# Side-chain swaps in a nanobody against a blue copper protein

The starting design is a 118-residue nanobody (VHH) that sits against loops and a short helical stretch of its target, a blue (type 1) copper domain-containing protein from Pseudomonadota. Nothing here was made or assayed; all structures and outcomes are computed.

Target: MTRRSWVALAATLAMGLVGGQAQARPAVVKVSLWDRGAMSMAMLERGPMMGMEAGHMPNGPMGISVSTATVPAGDVTFNVTNDSTVMEHEMVVSPVKDERTPLPYNKAAQKVDEDAAGHLGEVAELAQGQKGSLTLSMKPGRYVLYCNIAGHYALGMWTLLTVK

Starting nanobody: QVQLQESGGGLVQAGGSLRLSCAASAAISSIFLVGWYRQAPGKERAAAAAALIGGGTLAADSVKGRFTISRDNAKNTVYLQMNSLKPEDTAVYYCAALLPVWDREKYWGQGTQVTVSS

Modelled complex:
């Protein structure tokens, strides 16, 4: 509070309090990055769940769960936990024009082409049980949260977010 | 097409160890999933362990902690280290590869017998 000692007199008591009207609090989205471990092997028989084909499959081998799929425009904070016990995961944010079309995809790397998809921000690779946070200033629109570790997007490791 | 060749099966006493090998005709770094399935007598083929292209490994609950999958990119080979073997691990073990993801095709080896005596 060394800054605060002189700022408390200048900012808080006079001008700072008057000019410091509360900004709308950032929306908070709790994000779980998960997989089904051994159960995922049986589910790989169902083939790829790449893109935003009709129906998000809750029984997929891996996925991203969010506390809310709709938030107001403005600052959005993602509090991300890798709930896997077996592998790393990450969270990348990209805009979506058409929910039914897969993101631009590099088949050789087996990853989304993040430059082509539009990389708005990410929580980089989290080891098992690790946490990360990301705050973005988001405009109204549709967005996708996805894991871009090779193969994971194609296995359905994505979810949609609407910003209104 | 991917061709897969298993080796390393055999007869072992309970509590023993074996290492299975799967040599692949395509670079294992380009294979979406490579893993081991097993078929016990009178049972359907079931997944045992797998390695994903992006890293991470998967194992069935019945073998978790006992079986470890690994790869050697220089030899283009995937290994299944099987420790603390039990009679119920007796099966034909098949190497399988899923490549490419959007084709949904699986490629199978011919299998290698593992027999665990009590």
């Amino acid at each position: 509070m060394t800054r605060r000692s002189w700022v408390a007199l200048a900012a808080t008591l006079a001008m700072g309090l008057v000019g410091g009207q509360a900004q709308a609090r950032p929306a908070v989205v709790k994000v779980s990055l998960w997989d089904r471990g051994a159960m995922s092997m049986a589910m790989l028989e169902r083939g790829p769940m790449m893109g935003m084909e009709a129906g998000h499959m809750p029984n997929g081998p891996m996925g991203i769960s969010v506390s809310t799929a709709t938030v107001p425009a403005g600052d959005v904070t993602f509090n991300v936990t890798n709930d896997s016990t077996v592998m790393e995961h990450e969270m990348v944010v990209s805009p979506v024009k058409d929910e039914r079309t897969p993101l631009p995809y590099n088949k050789a790397a087996q990853k989304v082409d993040e430059d082509a998809a539009g990389h708005l921000g990410e929580v980089a690779e989290l080891a098992q049980g690790q946490k990360g946070s990301l705050t973005l200033s988001m405009k109204p629109g549709r967005y996708v949260l996805y894991c871009n570790i090779a193969g994971h997007y194609a296995l359905g490791m994505w979810t949609l977010l609407t910003v209104k | 097409q991917v061709q897969l060749q298993e080796s390393g099966g055999g007869l072992v006493q309970a509590g023993g160890s074996l290492r299975l090998s799967c040599a692949a005709s395509a670079a294992i770094s380009s294979i979406f999933l490579v893993g081991w399935y097993r078929q016990a007598p009178g049972k359907e083929r079931a997944a045992a362990a797998a390695a994903l292209i992006g890293g991470g490994t998967l194992a069935a609950d019945s073998v978790k902690g006992r079986f470890t999958i690994s790869r050697d990119n220089a030899k283009n080979t995937v290994y299944l280290q099987m420790n603390s073997l039990k009679p119920e691990d007796t099966a034909v073990y098949y190497c399988a590869a899923l490549l490419p993801v959007w084709d949904r095709e699986k490629y199978w080896g011919q299998g290698t017998q593992v027999t665990v005596s009590s």

Numbering is sequential along each chain, not by an antibody scheme. In CDR1, Phe32 rests on the target's Gln110, Gly151 and Leu155, and Leu33 on its Leu44. In CDR2, Ile53 meets target Gln110 and Ala150, Gly54 forms a backbone-to-backbone hydrogen bond with Ala150, and Leu58 covers target Gly37, Met41 and Met87. Framework Ala47 also meets Met41. In CDR3, Trp102 lies against target Tyr105 and Lys107, Arg104 meets target Gly47, and Lys106 forms a salt bridge with target Glu45.

All swaps are in the nanobody, and each variant is built on and compared with the current lead, initially this design.

## 1. L52Y+G54Y

In the model, L52Y+G54Y appears to compromise binding. Leu52 grazes target Leu44, Met62 and Met87, while Gly54 bonds to target Ala150. The variant has no reliable pose; either tyrosine may be too bulky.

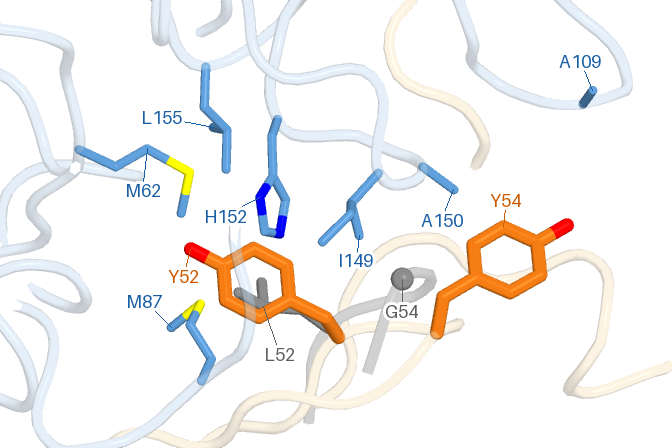
L52Y+G54Y overlaid on the earlier pose near target Met62, Met87 and Ala150, with old side chains gray, new ones orange and target residues blue. Only one of the repeated predictions is pictured each time, with dashes for its possible hydrogen bonds; the text counts only contacts that most of the models share.

## 2. F32G+L58F

The F32G+L58F variant's predicted affinity decreases, and its placement is uncertain. Glycine removes the ring resting on target Gln110, Gly151 and Leu155, while phenylalanine adds bulk beside target Met41 and Met87. Either could be responsible.

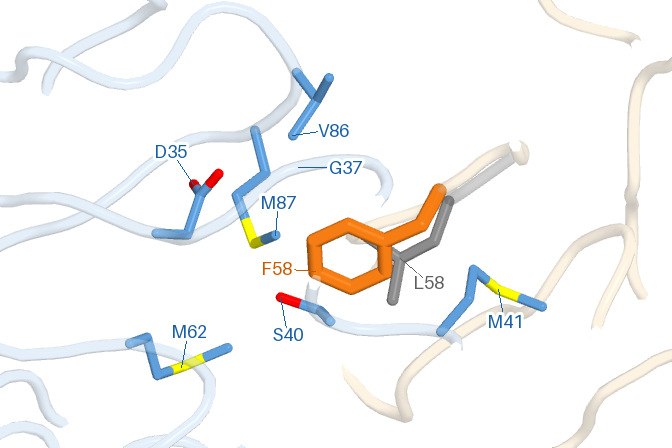
L58F near target Gly37, Met41 and Met87.

## 3. V34I+A50L

With V34I+A50L, the nanobody is predicted to grip the target better. Position 34 makes no lasting target contact before or after. Ala50 only brushes target Met41, whereas Leu50 settles against it. Added nonpolar contact is a plausible cause, though neither swap is tested alone. Both enter the current lead.

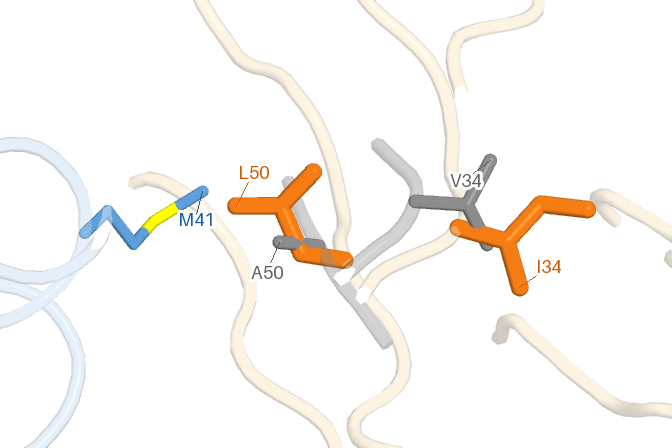
V34I+A50L with target Met41.

## 4. I53T

The I53T variant shows greatly reduced predicted binding, with no dependable pose. Threonine keeps isoleucine's branching but is smaller and more polar, so it probably covers target Gln110 and Ala150 less well.

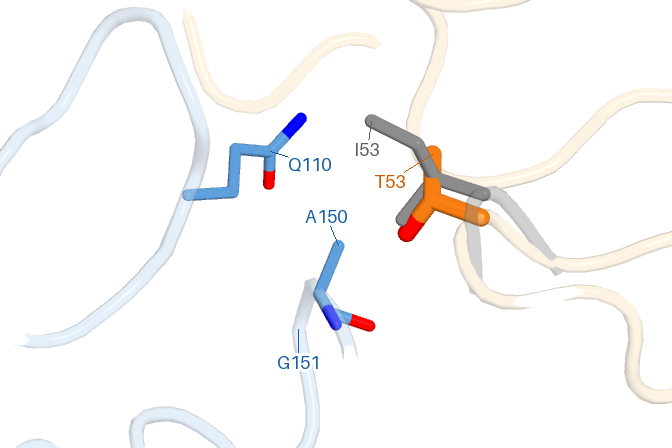
I53T overlaid on the earlier pose near target Gln110, Ala150 and Gly151.

## 5. L50M+L58V

Computationally, L50M+L58V appears to compromise binding severely. Both leucines contact target Met41, and Leu58 also reaches target Gly37 and Val86. The variant cannot be placed reliably; flexible methionine, shorter valine or both may loosen this patch.

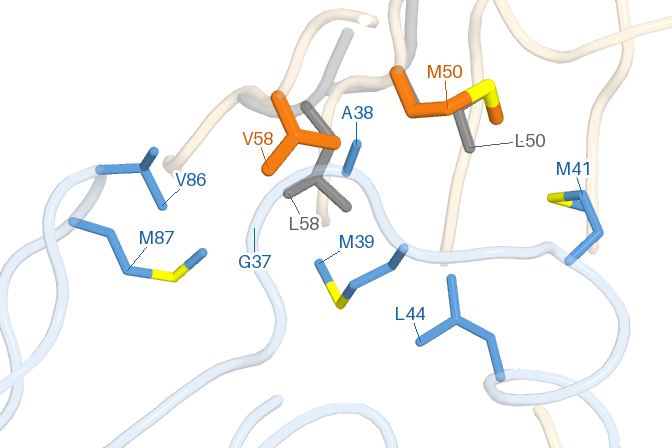
L50M+L58V near target Gly37, Met41 and Val86.

## 6. G54R+L98G

Predicted affinity falls sharply for G54R+L98G, and no clear pose emerges. In the current lead, Gly54 only skims target Ile149 and Ala150, and Leu98 skims target Leu44. Such light contacts explain little; crowding by arginine or a looser CDR3 may contribute.

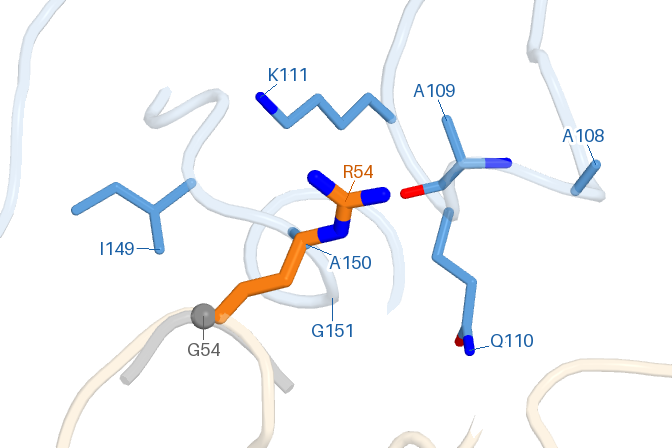
G54R overlaid on the earlier pose near target Gln110, Ile149 and Ala150.

## 7. L50A+K106A

With L50A+K106A, the modelled grip is much worse and the pose uncertain. The swaps trim away the side chains lying against target Met41 and Glu45, including a positive charge suited to that glutamate. Their effects cannot be separated.

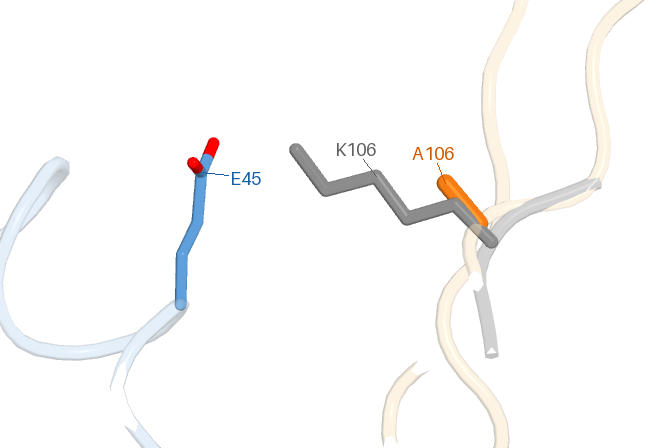
K106A overlaid on the earlier pose beside target Glu45.

## 8. I53F

The I53F variant shows far weaker predicted binding and lacks a credible pose. Phenylalanine is nonpolar like isoleucine, so the site at target Gln110 and Ala150 seems to select for shape as well as hydrophobicity.

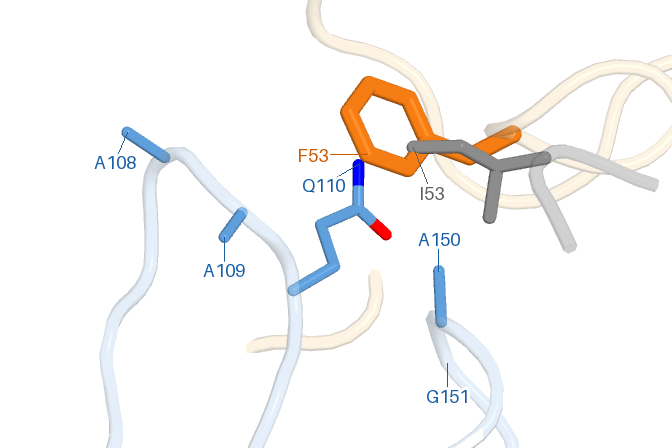
I53F near target Gln110, Ala150 and Gly151.

## 9. L52V+R104E

In the calculation, L52V+R104E appears to impair binding heavily, leaving the pose unresolved. Leu52 now rests on target Leu44 and Met87, which valine may not reach. Arg104 lightly touches target Arg46, Gly47 and Pro48, and reversing its charge could repel nearby target Glu45.

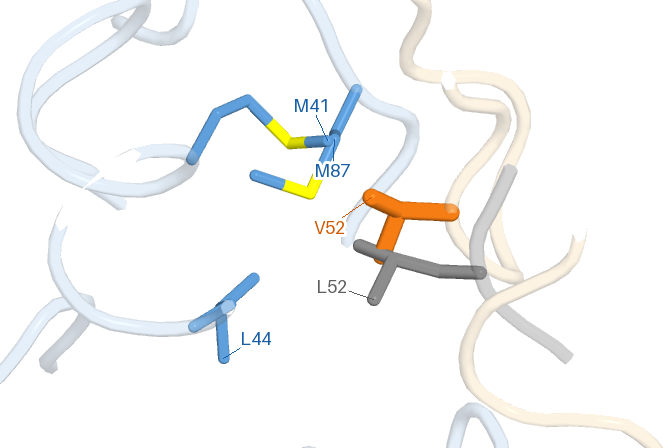
L52V near target Met41, Leu44 and Met87.

## 10. L33E

The L33E variant's computed affinity drops steeply, and no trustworthy pose remains. Leu33 lies against target Leu44, a nonpolar partner that would offer a carboxylate little compensation for shedding water.

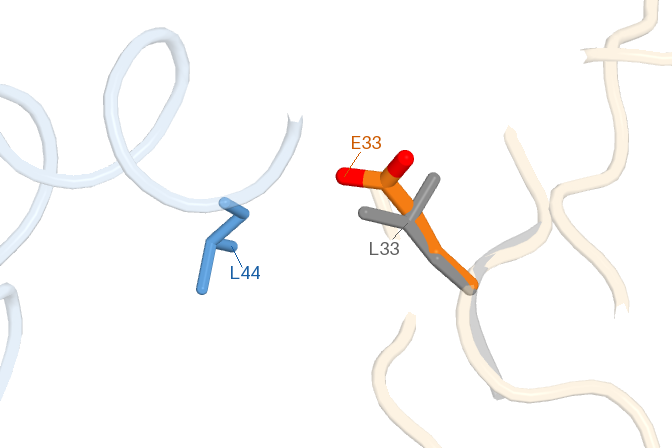
L33E overlaid on the earlier pose beside target Leu44.

## 11. G54S

With G54S, the nanobody is expected to grip far worse, with no settled pose. Gly54 makes only light contact with target Ile149 and Ala150, yet even serine is disfavored. The loop may need glycine's backbone freedom or its lack of a side chain.

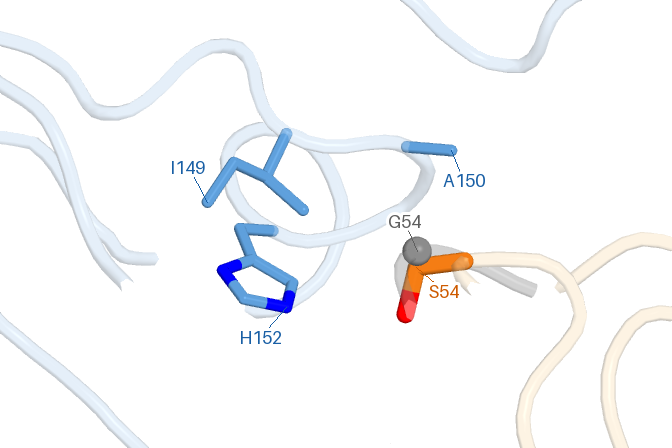
G54S near target Ile149, Ala150 and His152.

## 12. P100N

The P100N variant shows greatly improved predicted binding. Proline and asparagine alike only graze target Gln110, but the nanobody's neighboring Leu99 gains a backbone hydrogen bond to that glutamine. Removing proline's ring may free CDR3 to present its backbone better. The swap joins the current lead.

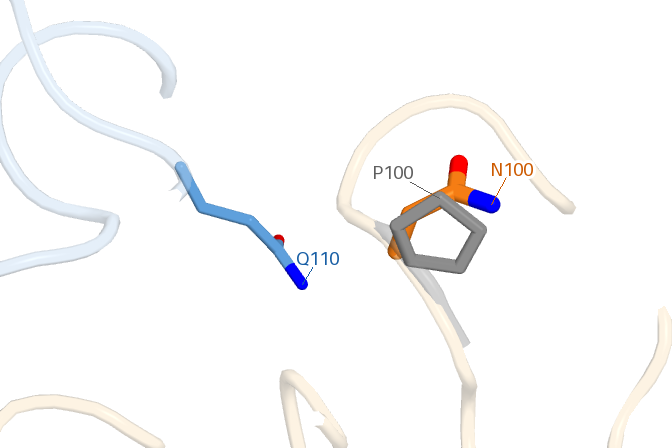
P100N beside target Gln110.

## 13. L33W+W102F

In the model, L33W+W102F appears to boost binding. Trp33 keeps the contact with target Leu44. Phe102 retains target Tyr105 and Lys107 and adds Pro48 and Met50, suggesting that the smaller ring fits more snugly. Nanobody Leu58, Val101 and Lys106 gain packing on target Ser40, Gly47 and Glu45, respectively, while nanobody Tyr37 loses its packing on Glu45. Neither swap can be credited alone, and both pass into the current lead.

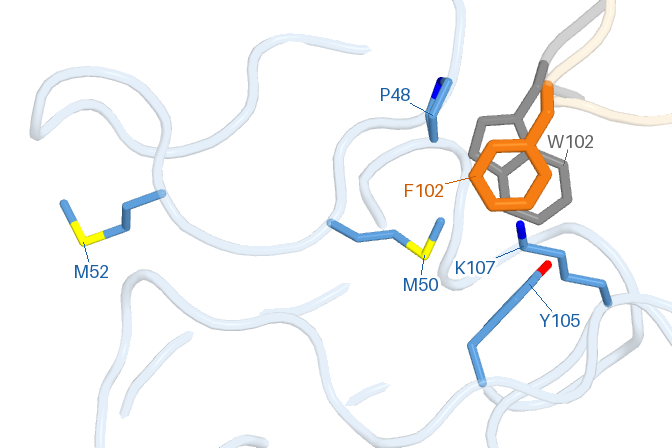
W102F among target Pro48, Met50, Tyr105 and Lys107.

## 14. S30M+W33R

Predicted affinity decreases sharply for S30M+W33R. Met30 keeps serine's backbone hydrogen bond to target Gln110. Arg33 still lies on target Leu44, and adds a hydrogen bond to its backbone and a salt bridge with target Glu45. However, nanobody Ala47, Val101 and Lys106 lose their packing on target Met41, Gly47 and Glu45, respectively. The new polar bonds may not repay these losses, although Met30 could share responsibility.

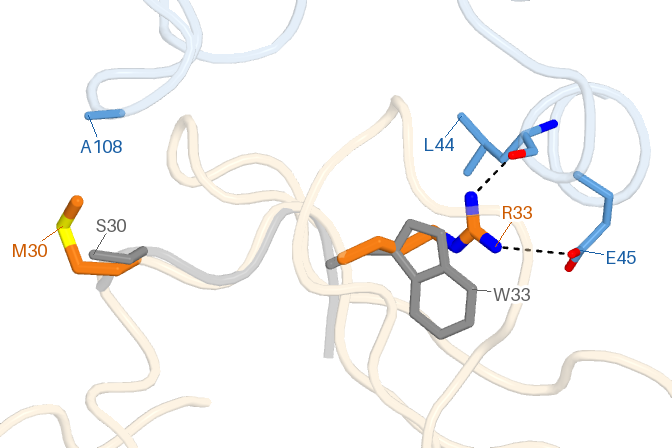
S30M+W33R near target Leu44, Glu45 and Ala108.

## 15. I53Y

With I53Y, the predicted grip is much poorer. Tyr53 keeps target Ala150 but loses Gln110. The backbone hydrogen bonds from nanobody Ser30 to Gln110 and Gly54 to Ala150 disappear, as does Trp33's contact with target Leu44. Despite new packing by nanobody Phe32, Leu58 and Val101, the ring seems to push the interface out of alignment.

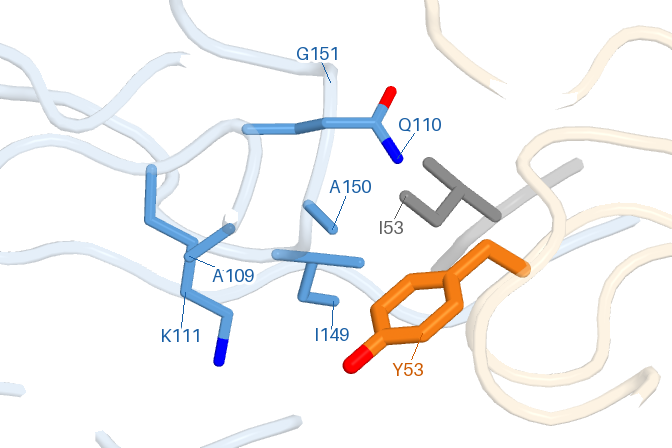
I53Y near target Gln110, Ala150 and Gly151.

## 16. L50I

The L50I variant shows much lower predicted binding. Ile50 keeps target Met41 and adds Leu44, but nanobody Leu52 shifts from target Met87 to Leu155. Nanobody Leu58 and Val101 also lose target Ser40 and Gly47, respectively. Branching closer to the backbone probably disturbs the surrounding fit.

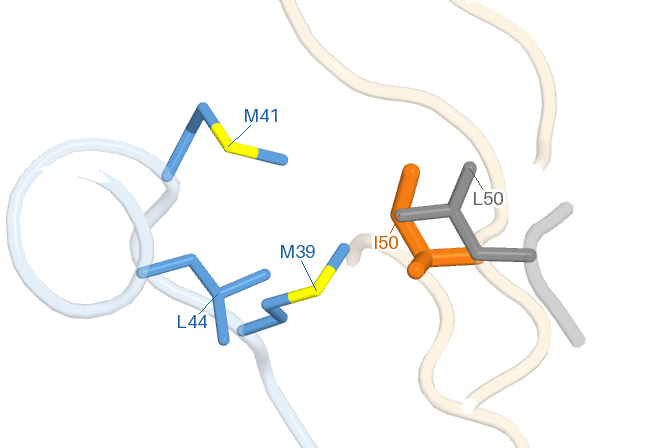
L50I near target Met39, Met41 and Leu44.

## 17. L52I+F102L

Computationally, L52I+F102L appears to weaken binding greatly. Ile52 leaves target Met87 and merely brushes Leu44. Leu102 keeps target Tyr105 and Lys107 but loses Pro48 and Met50. Nanobody Val101 gains target Gly151 and Leu155, yet Phe32 and Ile53 lose target Gln110, and Gly54 loses its bond to target Ala150. Either swap could cause this rearrangement.

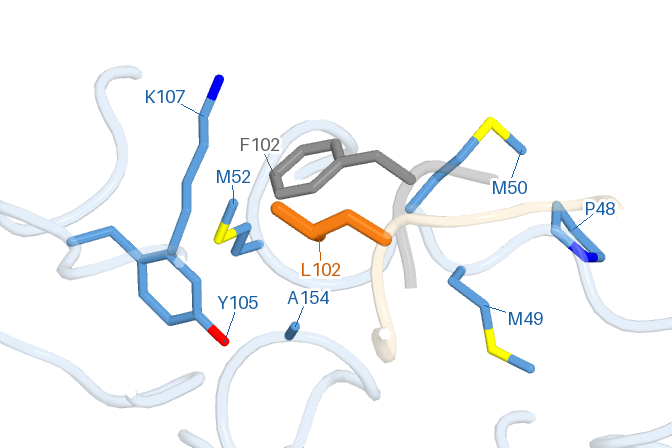
F102L among target Pro48, Met50, Tyr105 and Lys107.

## What the predictions favor

The best design is variant 13, carrying L33W+V34I+A50L+P100N+W102F. Its interface is confidently modelled, and its predicted binding is far better than that of the start.

Final nanobody: QVQLQESGGGLVQAGGSLRLSCAASAAISSIFWIGWYRQAPGKERAAAALALIGGGTLAADSVKGRFTISRDNAKNTVYLQMNSLKPEDTAVYYCAALLNVFDREKYWGQGTQVTVSS

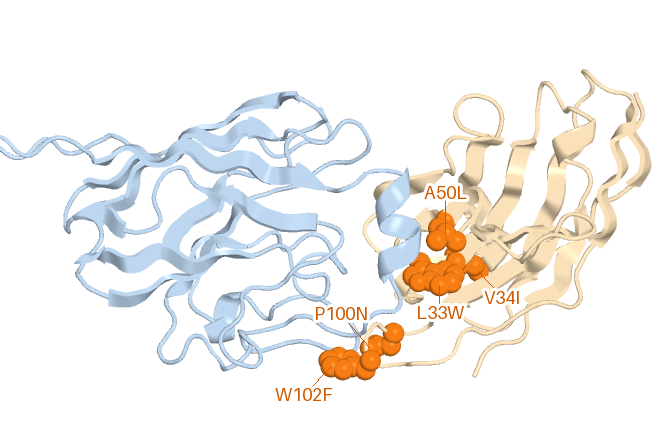
The final complex, with the target pale blue, the nanobody pale orange and side chains that differ from the start as orange spheres.

The predictions favor closely fitted nonpolar side chains over the target's Met41, Leu44 and Met87: leucines at nanobody positions 50, 52 and 58, and tryptophan at 33, where leucine also serves. Phenylalanine at 102 suits target Pro48, Met50, Tyr105 and Lys107, with Val101 alongside. Much of this evidence comes from paired swaps.

Around target Gln110 and Ala150, the models favor Phe32 and Ile53 for packing, with backbone hydrogen bonds from Ser30, Gly54 and Leu99. Asparagine is preferred to proline at 100, probably for backbone reasons. At the polar edge, nanobody Tyr37 and Lys106 engage target Glu45, and Arg104 bonds to the backbone of target Arg46.

Single swaps argue against a negative charge at 33, isoleucine at 50, threonine or an aromatic ring at 53, and even a small side chain at 54. Added contacts appear to be a poor trade when they displace existing packing or backbone hydrogen bonds.